# Reshaping a minibinder for 5-hydroxyisourate hydrolase

The target was 5-hydroxyisourate hydrolase from Nocardioides, an enzyme of uric acid breakdown. Its site for the binder combined β-strands, bearing both polar and hydrophobic side chains, with neighboring loops and the end of the chain.

Target sequence: MPTLSTHVLDAALGRPAAGVGVTLTAPDGAAIATATTDDDGRFRFPDPVAVGPHGLRFATGPWFAAQGRETFFPHVDLAFEVTESQPHFHVALLLSPFAYTTYRGS

Starting minibinder, 94 residues: SPSSQFAGMSEKALKRELKEQTNGLINYLKRNGEDASEFKKYLTPENFEEKFKKFAEKLFKIIEKHEGSEVGEILYRIFLQFAGIYAAMKKLRQ

Co-folded model of the target and the binder:
Amino acid sequence: MPTLSTHVLDAALGRPAAGVGVTLTAPDGAAIATATTDDDGRFRFPDPVAVGPHGLRFATGPWFAAQGRETFFPHVDLAFEVTESQPHFHVALLLSPFAYTTYRGS
Amino acid sequence: SPSSQFAGMSEKALKRELKEQTNGLINYLKRNGEDASEFKKYLTPENFEEKFKKFAEKLFKIIEKHEGSEVGEILYRIFLQFAGIYAAMKKLRQ
Repeated sequence: MPTLSTHVLDAALGRPAAGVGVTLTAPDGAAIATATTDDDGRFRFPDPVAVGPHGLRFATGPWFAAQGRETFFPHVDLAFEVTESQPHFHVALLLSPFAYTTYRGS
Repeated sequence: SPSSQFAGMSEKALKRELKEQTNGLINYLKRNGEDASEFKKYLTPENFEEKFKKFAEKLFKIIEKHEGSEVGEILYRIFLQFAGIYAAMKKLRQ
């Protein structure tokens, strides 16, 4: 069963986005795990996940608010497919107050 | 595509986006031990369209240096944002 990780960069400041709340959801919509990005803006989920569609919710609104920064995004929800094609999936988020980019990392 | 994200933005909005993306790129390069000093002059609103090719050439040398690493992947994705802004600004000149 594959594993998952994420990395959040504050793209407006060019720095890791430390302290972002992250929720992983299963294909049935149930929350599997909650986490917070570390000082390098990263988190690796320790448990392997089932095959199927998963979700990551990034608590971007509270994160920007704690810094006194406005944002368009109260949260960012990413849906992605977990398959047996790879042993690990890395979900990258380049986050700005009014824009973001996401991609599957190597 | 990167150009679709910026399509329909006003010139003022594109210039604001350019300034934000430039600040992020400069800081990210510095955090990763790269010299970012020349990029400030290429990425001003008045120079950006003229200097885009030179900006791209210099940035791709840094991306190539970091080939196969997460830094290289991030820099490439940051470049795509600038390419999208560039394409949108060029379309305004039609």

All structures and outcomes described here were computed predictions, and none was tested in the laboratory.

In the starting design, binder helix 1 lay along the target loop spanning Ala12 to Pro16, while helix 4 crossed the target's strands and reached its last residue, Ser106. Each candidate carried one replacement, chosen by a script, and was compared with the running best from which it was made.

## Contacts along helices 4 and 1

The first candidate carried E70R in helix 4. The binder's Glu70 had formed a salt bridge with target Arg42, hydrogen-bonded to His7 and His90, and rested against His7. Predicted binding was much weaker. The candidate could not be placed reliably on the target, probably because reversing the charge turned attraction to Arg42 into repulsion.

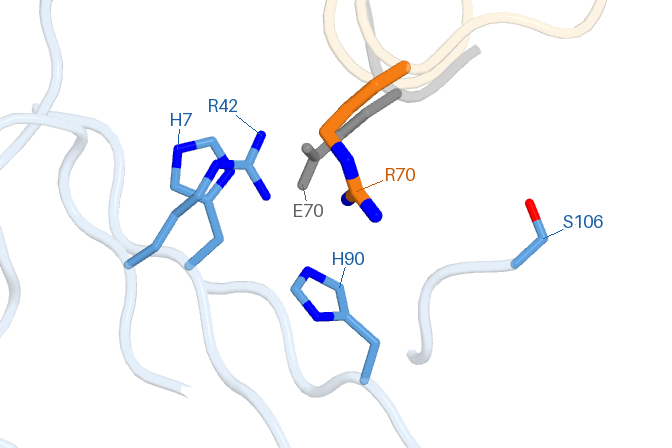
E70R with target His7, Arg42, His90 and Ser106, showing the old side chain in gray, the new one in orange and target residues in blue. Throughout, dashed lines are the polar contacts of just the one model drawn; the description keeps to bonds found in a majority of the models.

Farther along helix 4, Q81F replaced a glutamine that hydrogen-bonded to target Thr101. The replacement was predicted to be neutral and was not kept. Phe81 lay against target Tyr100 and Thr101, while binder Glu20 gained contact with target Pro97 and binder Glu70 lost its packing against His7. The new packing may have roughly repaid what was lost.

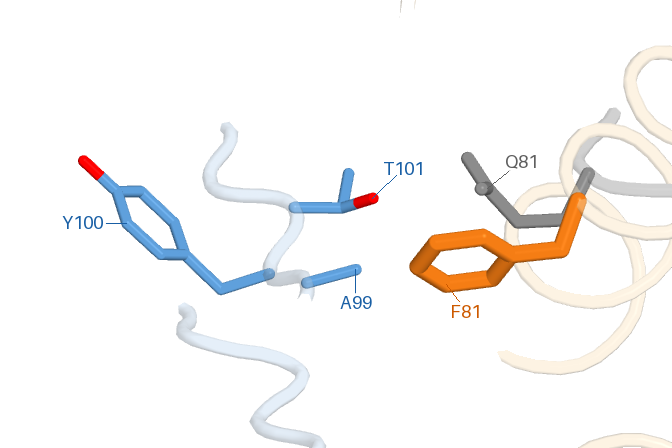
Q81F beside target Ala99, Tyr100 and Thr101.

In helix 1, G24V replaced a glycine that only grazed the target loop from Ala11 to Gly14. This candidate came out far behind in the prediction, with no dependable bound arrangement. Glycine lets a helix approach another backbone closely, and a branched valine probably did not fit the gap.

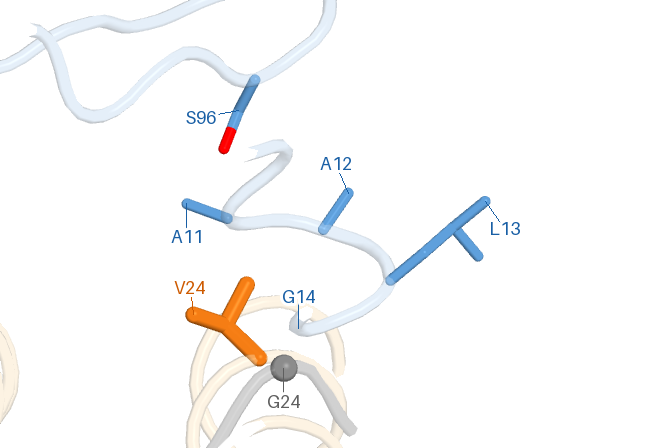
G24V laid onto the earlier design's pose, with target Ala11 to Gly14 and Ser96.

E73K changed a helix 4 glutamate that sat against target Ser106 and hydrogen-bonded to both its backbone and its side chain. The calculation strongly disfavored it and settled on no clear complex. Lysine cannot accept hydrogen bonds as a carboxylate does, which likely loosened the hold on the target's tail.

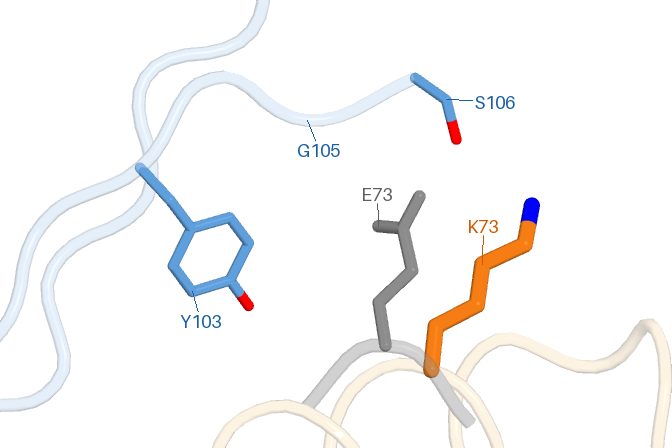
E73K near target Tyr103, Gly105 and Ser106.

Back in helix 1, N23E replaced an asparagine that hydrogen-bonded to the backbone of target Ala12. Predicted binding was weaker. Glu23 found no lasting partner, although binder Arg77 gained contact with target Leu94. An asparagine amide can donate a hydrogen bond to a backbone carbonyl whereas glutamate cannot, a plausible reason for the loss.

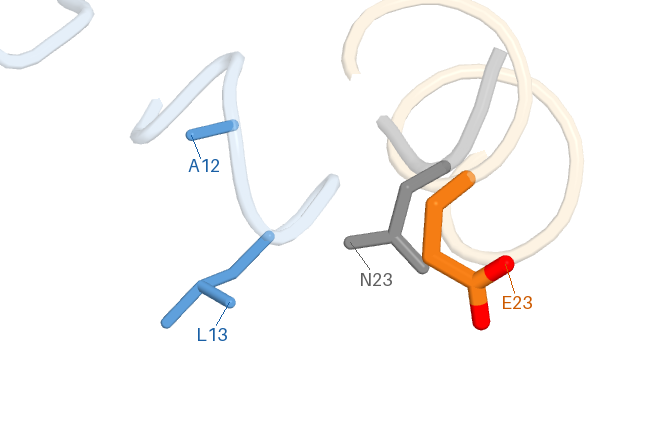
N23E next to target Ala12 and Leu13.

## Helix 4 against the strands and tail

The starting design was still the running best when E70N exchanged the binder glutamate that engaged target His7, Arg42 and His90. The replacement was predicted to be strongly deleterious, and the binder's placement became uncertain. Asparagine is polar but shorter and uncharged, suggesting that polarity alone was not enough here.

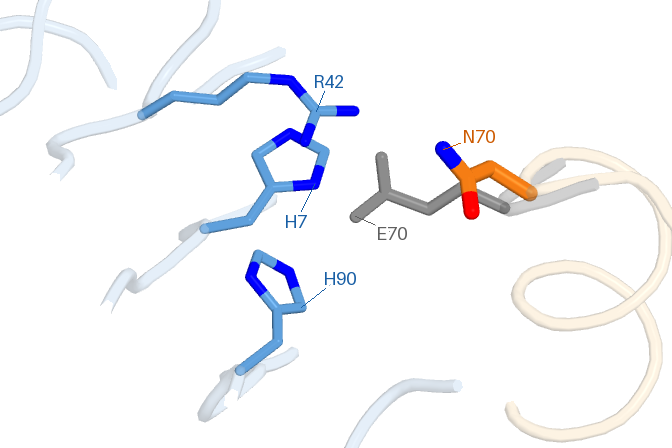
E70N among target His7, Arg42 and His90.

E73V put valine in place of the binder glutamate that held target Ser106. Predicted binding was far weaker, and no convincing complex emerged. Valine and lysine differ greatly, but neither side chain accepts hydrogen bonds, so losing the bonds to Ser106 was the simplest explanation for both results.

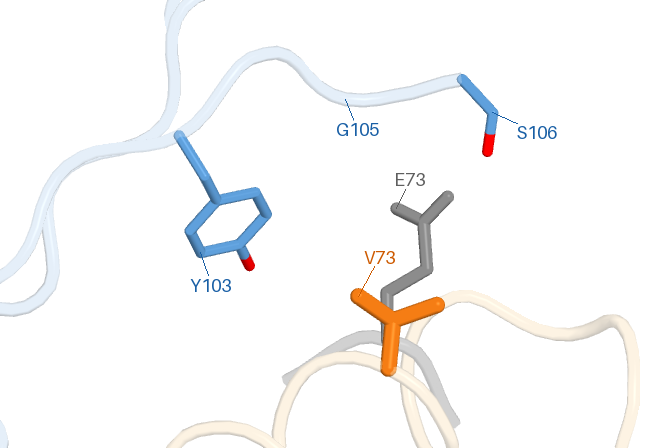
E73V with target Tyr103, Gly105 and Ser106.

With E70T, threonine replaced the binder's link to target His7, Arg42 and His90. The candidate came out behind in the prediction, though by less than the arginine and asparagine versions. Thr70 only brushed His7 and Arg42. All three replacements removed the negative charge, pointing to the salt bridge as important, but the contacts did not explain why threonine cost less.

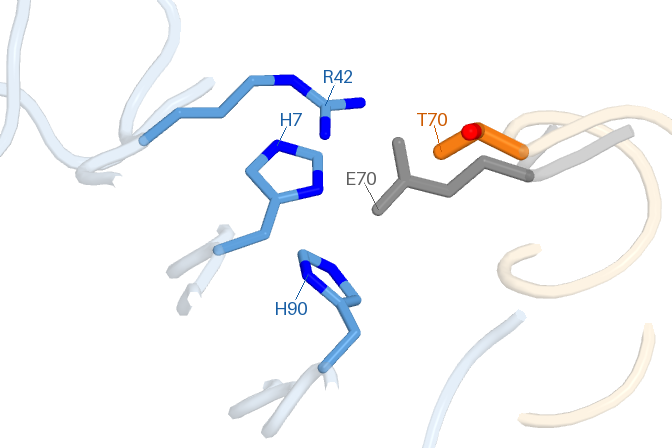
E70T facing target His7, Arg42 and His90.

One helical turn away, I74Y replaced a binder isoleucine that nestled against target Leu94. It was heavily disfavored by the calculation, which found no trustworthy position for the binder. The long aromatic side chain may have been too bulky for the space between helix and strands.

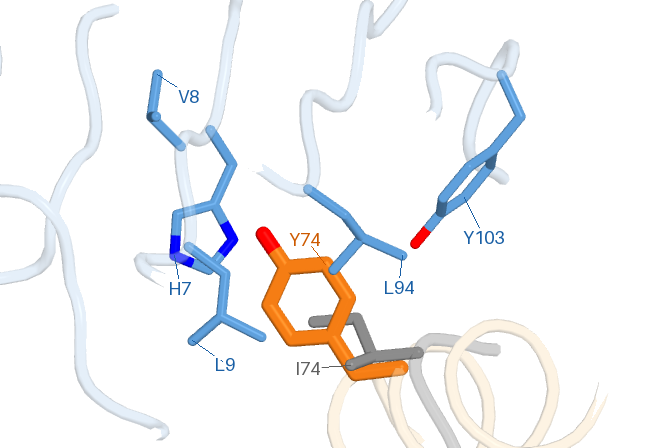
I74Y with target His7, Val8, Leu9, Leu94 and Tyr103.

R77Y replaced a helix 4 arginine that leaned on target Tyr103. Predicted binding was much stronger, and this candidate became the running best. Tyr77 packed against both Thr101 and Tyr103 of the target. Near the binder's amino terminus, Gln5 and Phe6 now met target Ala99, and Gln5 hydrogen-bonded to the backbone of target Tyr100. Meanwhile, binder Asn27, Glu70 and Ile74 lost their packing against target Leu13, His7 and Leu94, respectively. A flat, rigid ring probably suited this strand surface better than a flexible, charged chain, and may have shifted how the whole binder sat.

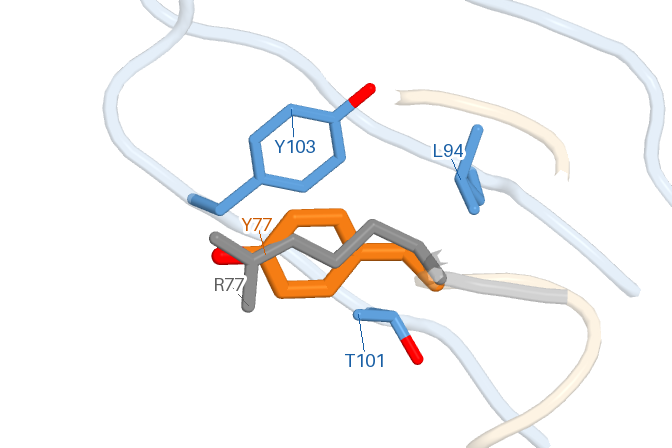
R77Y beside target Leu94, Thr101 and Tyr103.

Made from that new running best, Y77V exchanged the binder ring lying on target Thr101 and Tyr103 for a small hydrophobic group. The candidate fell far behind in the prediction. Val77 still touched both residues and also reached target Leu94, and binder Glu20, Asn27 and Glu70 gained packing. However, binder Gln5 and Phe6 lost their contacts with target Ala99 and Tyr100. Hydrophobic contact alone therefore seemed insufficient, and the tyrosine may have mattered partly by positioning the binder's amino-terminal loop.

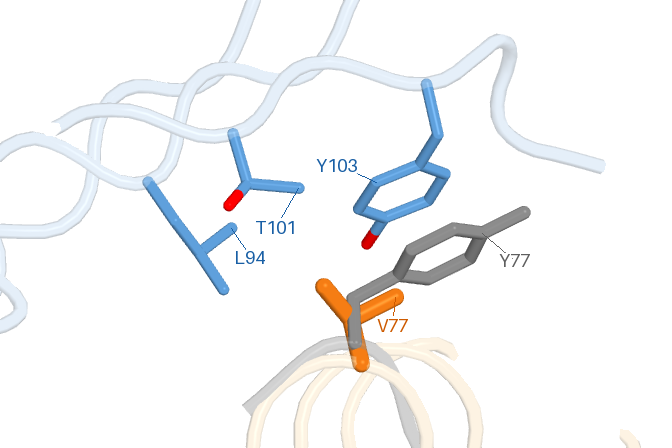
Y77V beside target Leu94, Thr101 and Tyr103.

## The polar contacts and the binder's periphery

With Tyr77 retained, T44E altered a binder loop residue that had no consistent contact with the target. Predicted binding was essentially unchanged, and the replacement was not carried forward. Glu44 likewise found no partner, which probably explained the result. Elsewhere, binder Glu20 met target Pro97 and binder Asn27 met target Leu13, without evident benefit.

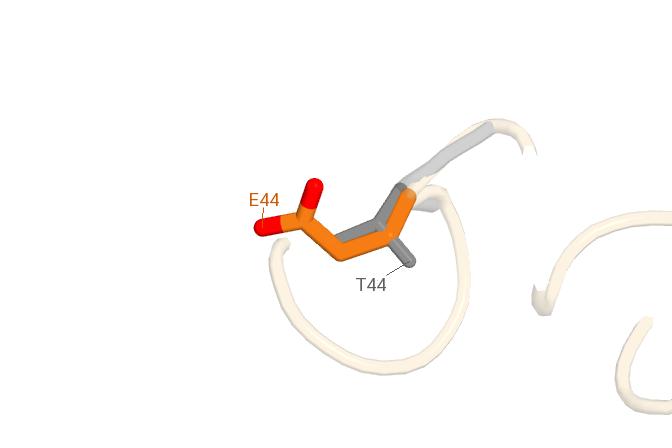
T44E in a binder loop, with no target residue close enough to be drawn.

Q21L replaced a helix 1 glutamine that hydrogen-bonded to target Ser96. It was predicted to be deleterious. Leu21 made no persistent contact, and binder Gln5 and Phe6 lost their packing against target Ala99, although binder Ile74 regained target Leu94. Leucine is similar to glutamine in size but offers a serine hydroxyl no polar partner, the likely source of the penalty.

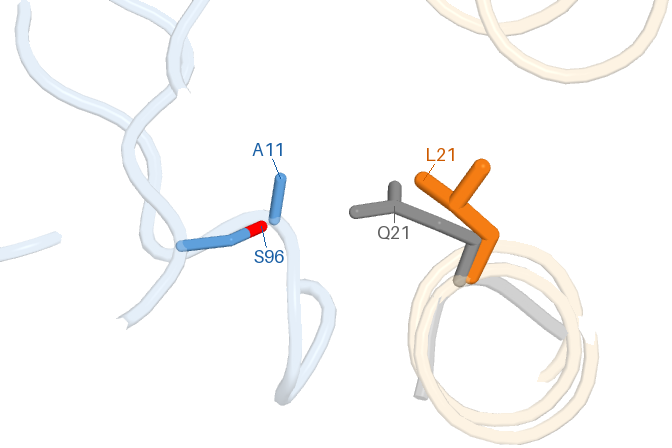
Q21L near target Ala11 and Ser96.

Q81T changed a binder glutamine that, in the Tyr77 design, only skimmed target Ala11, Leu94, Ala99 and Thr101. The calculation favored this candidate, making R77Y/Q81T the running best. Thr81 hydrogen-bonded to target Thr101, as glutamine had in the starting design, and binder Glu20 packed against target Pro97. A short side chain with a hydroxyl apparently matched the spacing now available. The Pro97 contact had also appeared in neutral candidates, so the hydrogen bond was the likelier source of the gain.

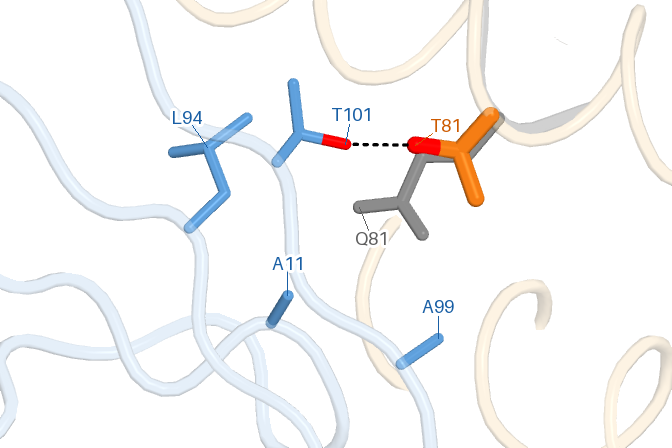
Q81T with target Ala11, Leu94, Ala99 and Thr101.

Q21L was then tried on the R77Y/Q81T design, where binder Gln21 still hydrogen-bonded to target Ser96. This time predicted binding was much weaker. Leu21 made only glancing contact with target Ala11. Losing the Ser96 bond plausibly accounted for the setback in both backgrounds, though the contacts did not show why it was larger here.

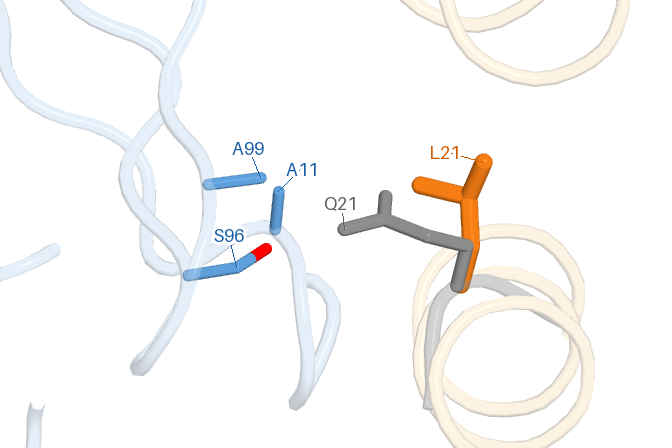
Q21L near target Ala11, Ser96 and Ala99.

In binder helix 3, N47A replaced an asparagine with no regular partner on the target. The candidate came out about level in the prediction and was not kept. Ala47 also stayed clear of the target, so the replacement probably had little means of affecting the interface.

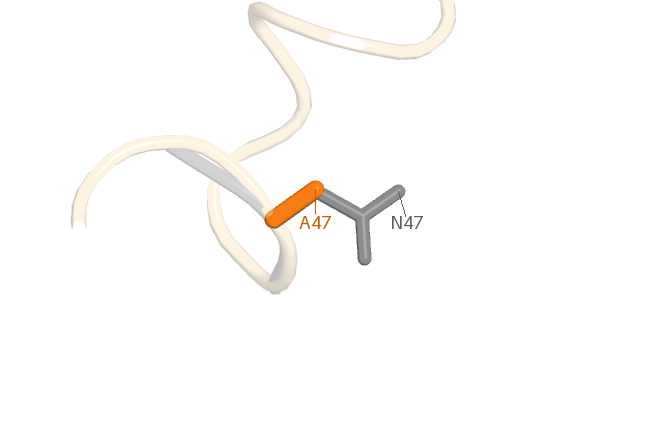
N47A in binder helix 3, with no target residue near enough to be drawn.

## The interface as a whole

The best design overall was R77Y/Q81T. Its predicted binding was much stronger than that of the starting design, and its interface was modelled with confidence.

Final sequence: SPSSQFAGMSEKALKRELKEQTNGLINYLKRNGEDASEFKKYLTPENFEEKFKKFAEKLFKIIEKHEGSEVGEILYYIFLTFAGIYAAMKKLRQ

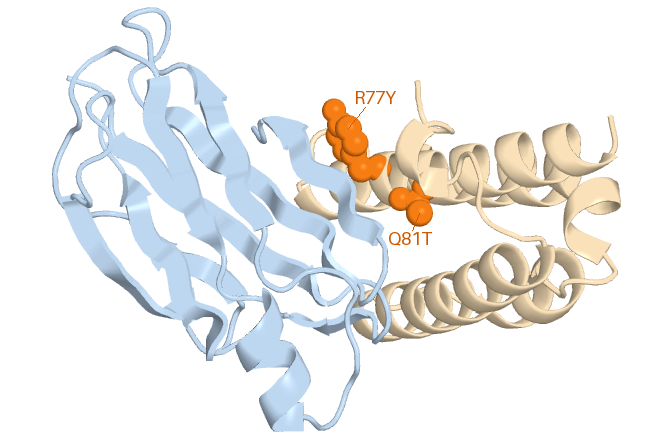
The final complex, with the target in pale blue, the binder in pale orange and the side chains changed by R77Y/Q81T as orange spheres.

The predictions favored a binder whose helix 4 matched each patch of the target in turn. Glutamate at position 70 paired with target Arg42 and His7, and glutamate at 73 held target Ser106. Tyrosine at 77 covered target Thr101 and Tyr103 and brought the largest predicted gain. Alongside it, threonine at 81 supplied a short hydrogen-bonding partner for Thr101, while binder Gln5 and Phe6 reached target Tyr100 and Ala99.

On helix 1, the predictions favored amides at positions 21 and 23, for target Ser96 and the Ala12 backbone, and glycine at 24, whose own backbone bonded to that of Ala12 in the final design. Binder Glu20, Asn27, Tyr28 and Arg31 also lined this target loop, but were never varied.

The replacements to avoid, by these calculations, were those that removed either helix 4 carboxylate, gave up the amide at 21 or 23, added bulk at 24 or 74, or shrank the ring at 77. Changes away from the interface, at 44 and 47, offered no predicted advantage.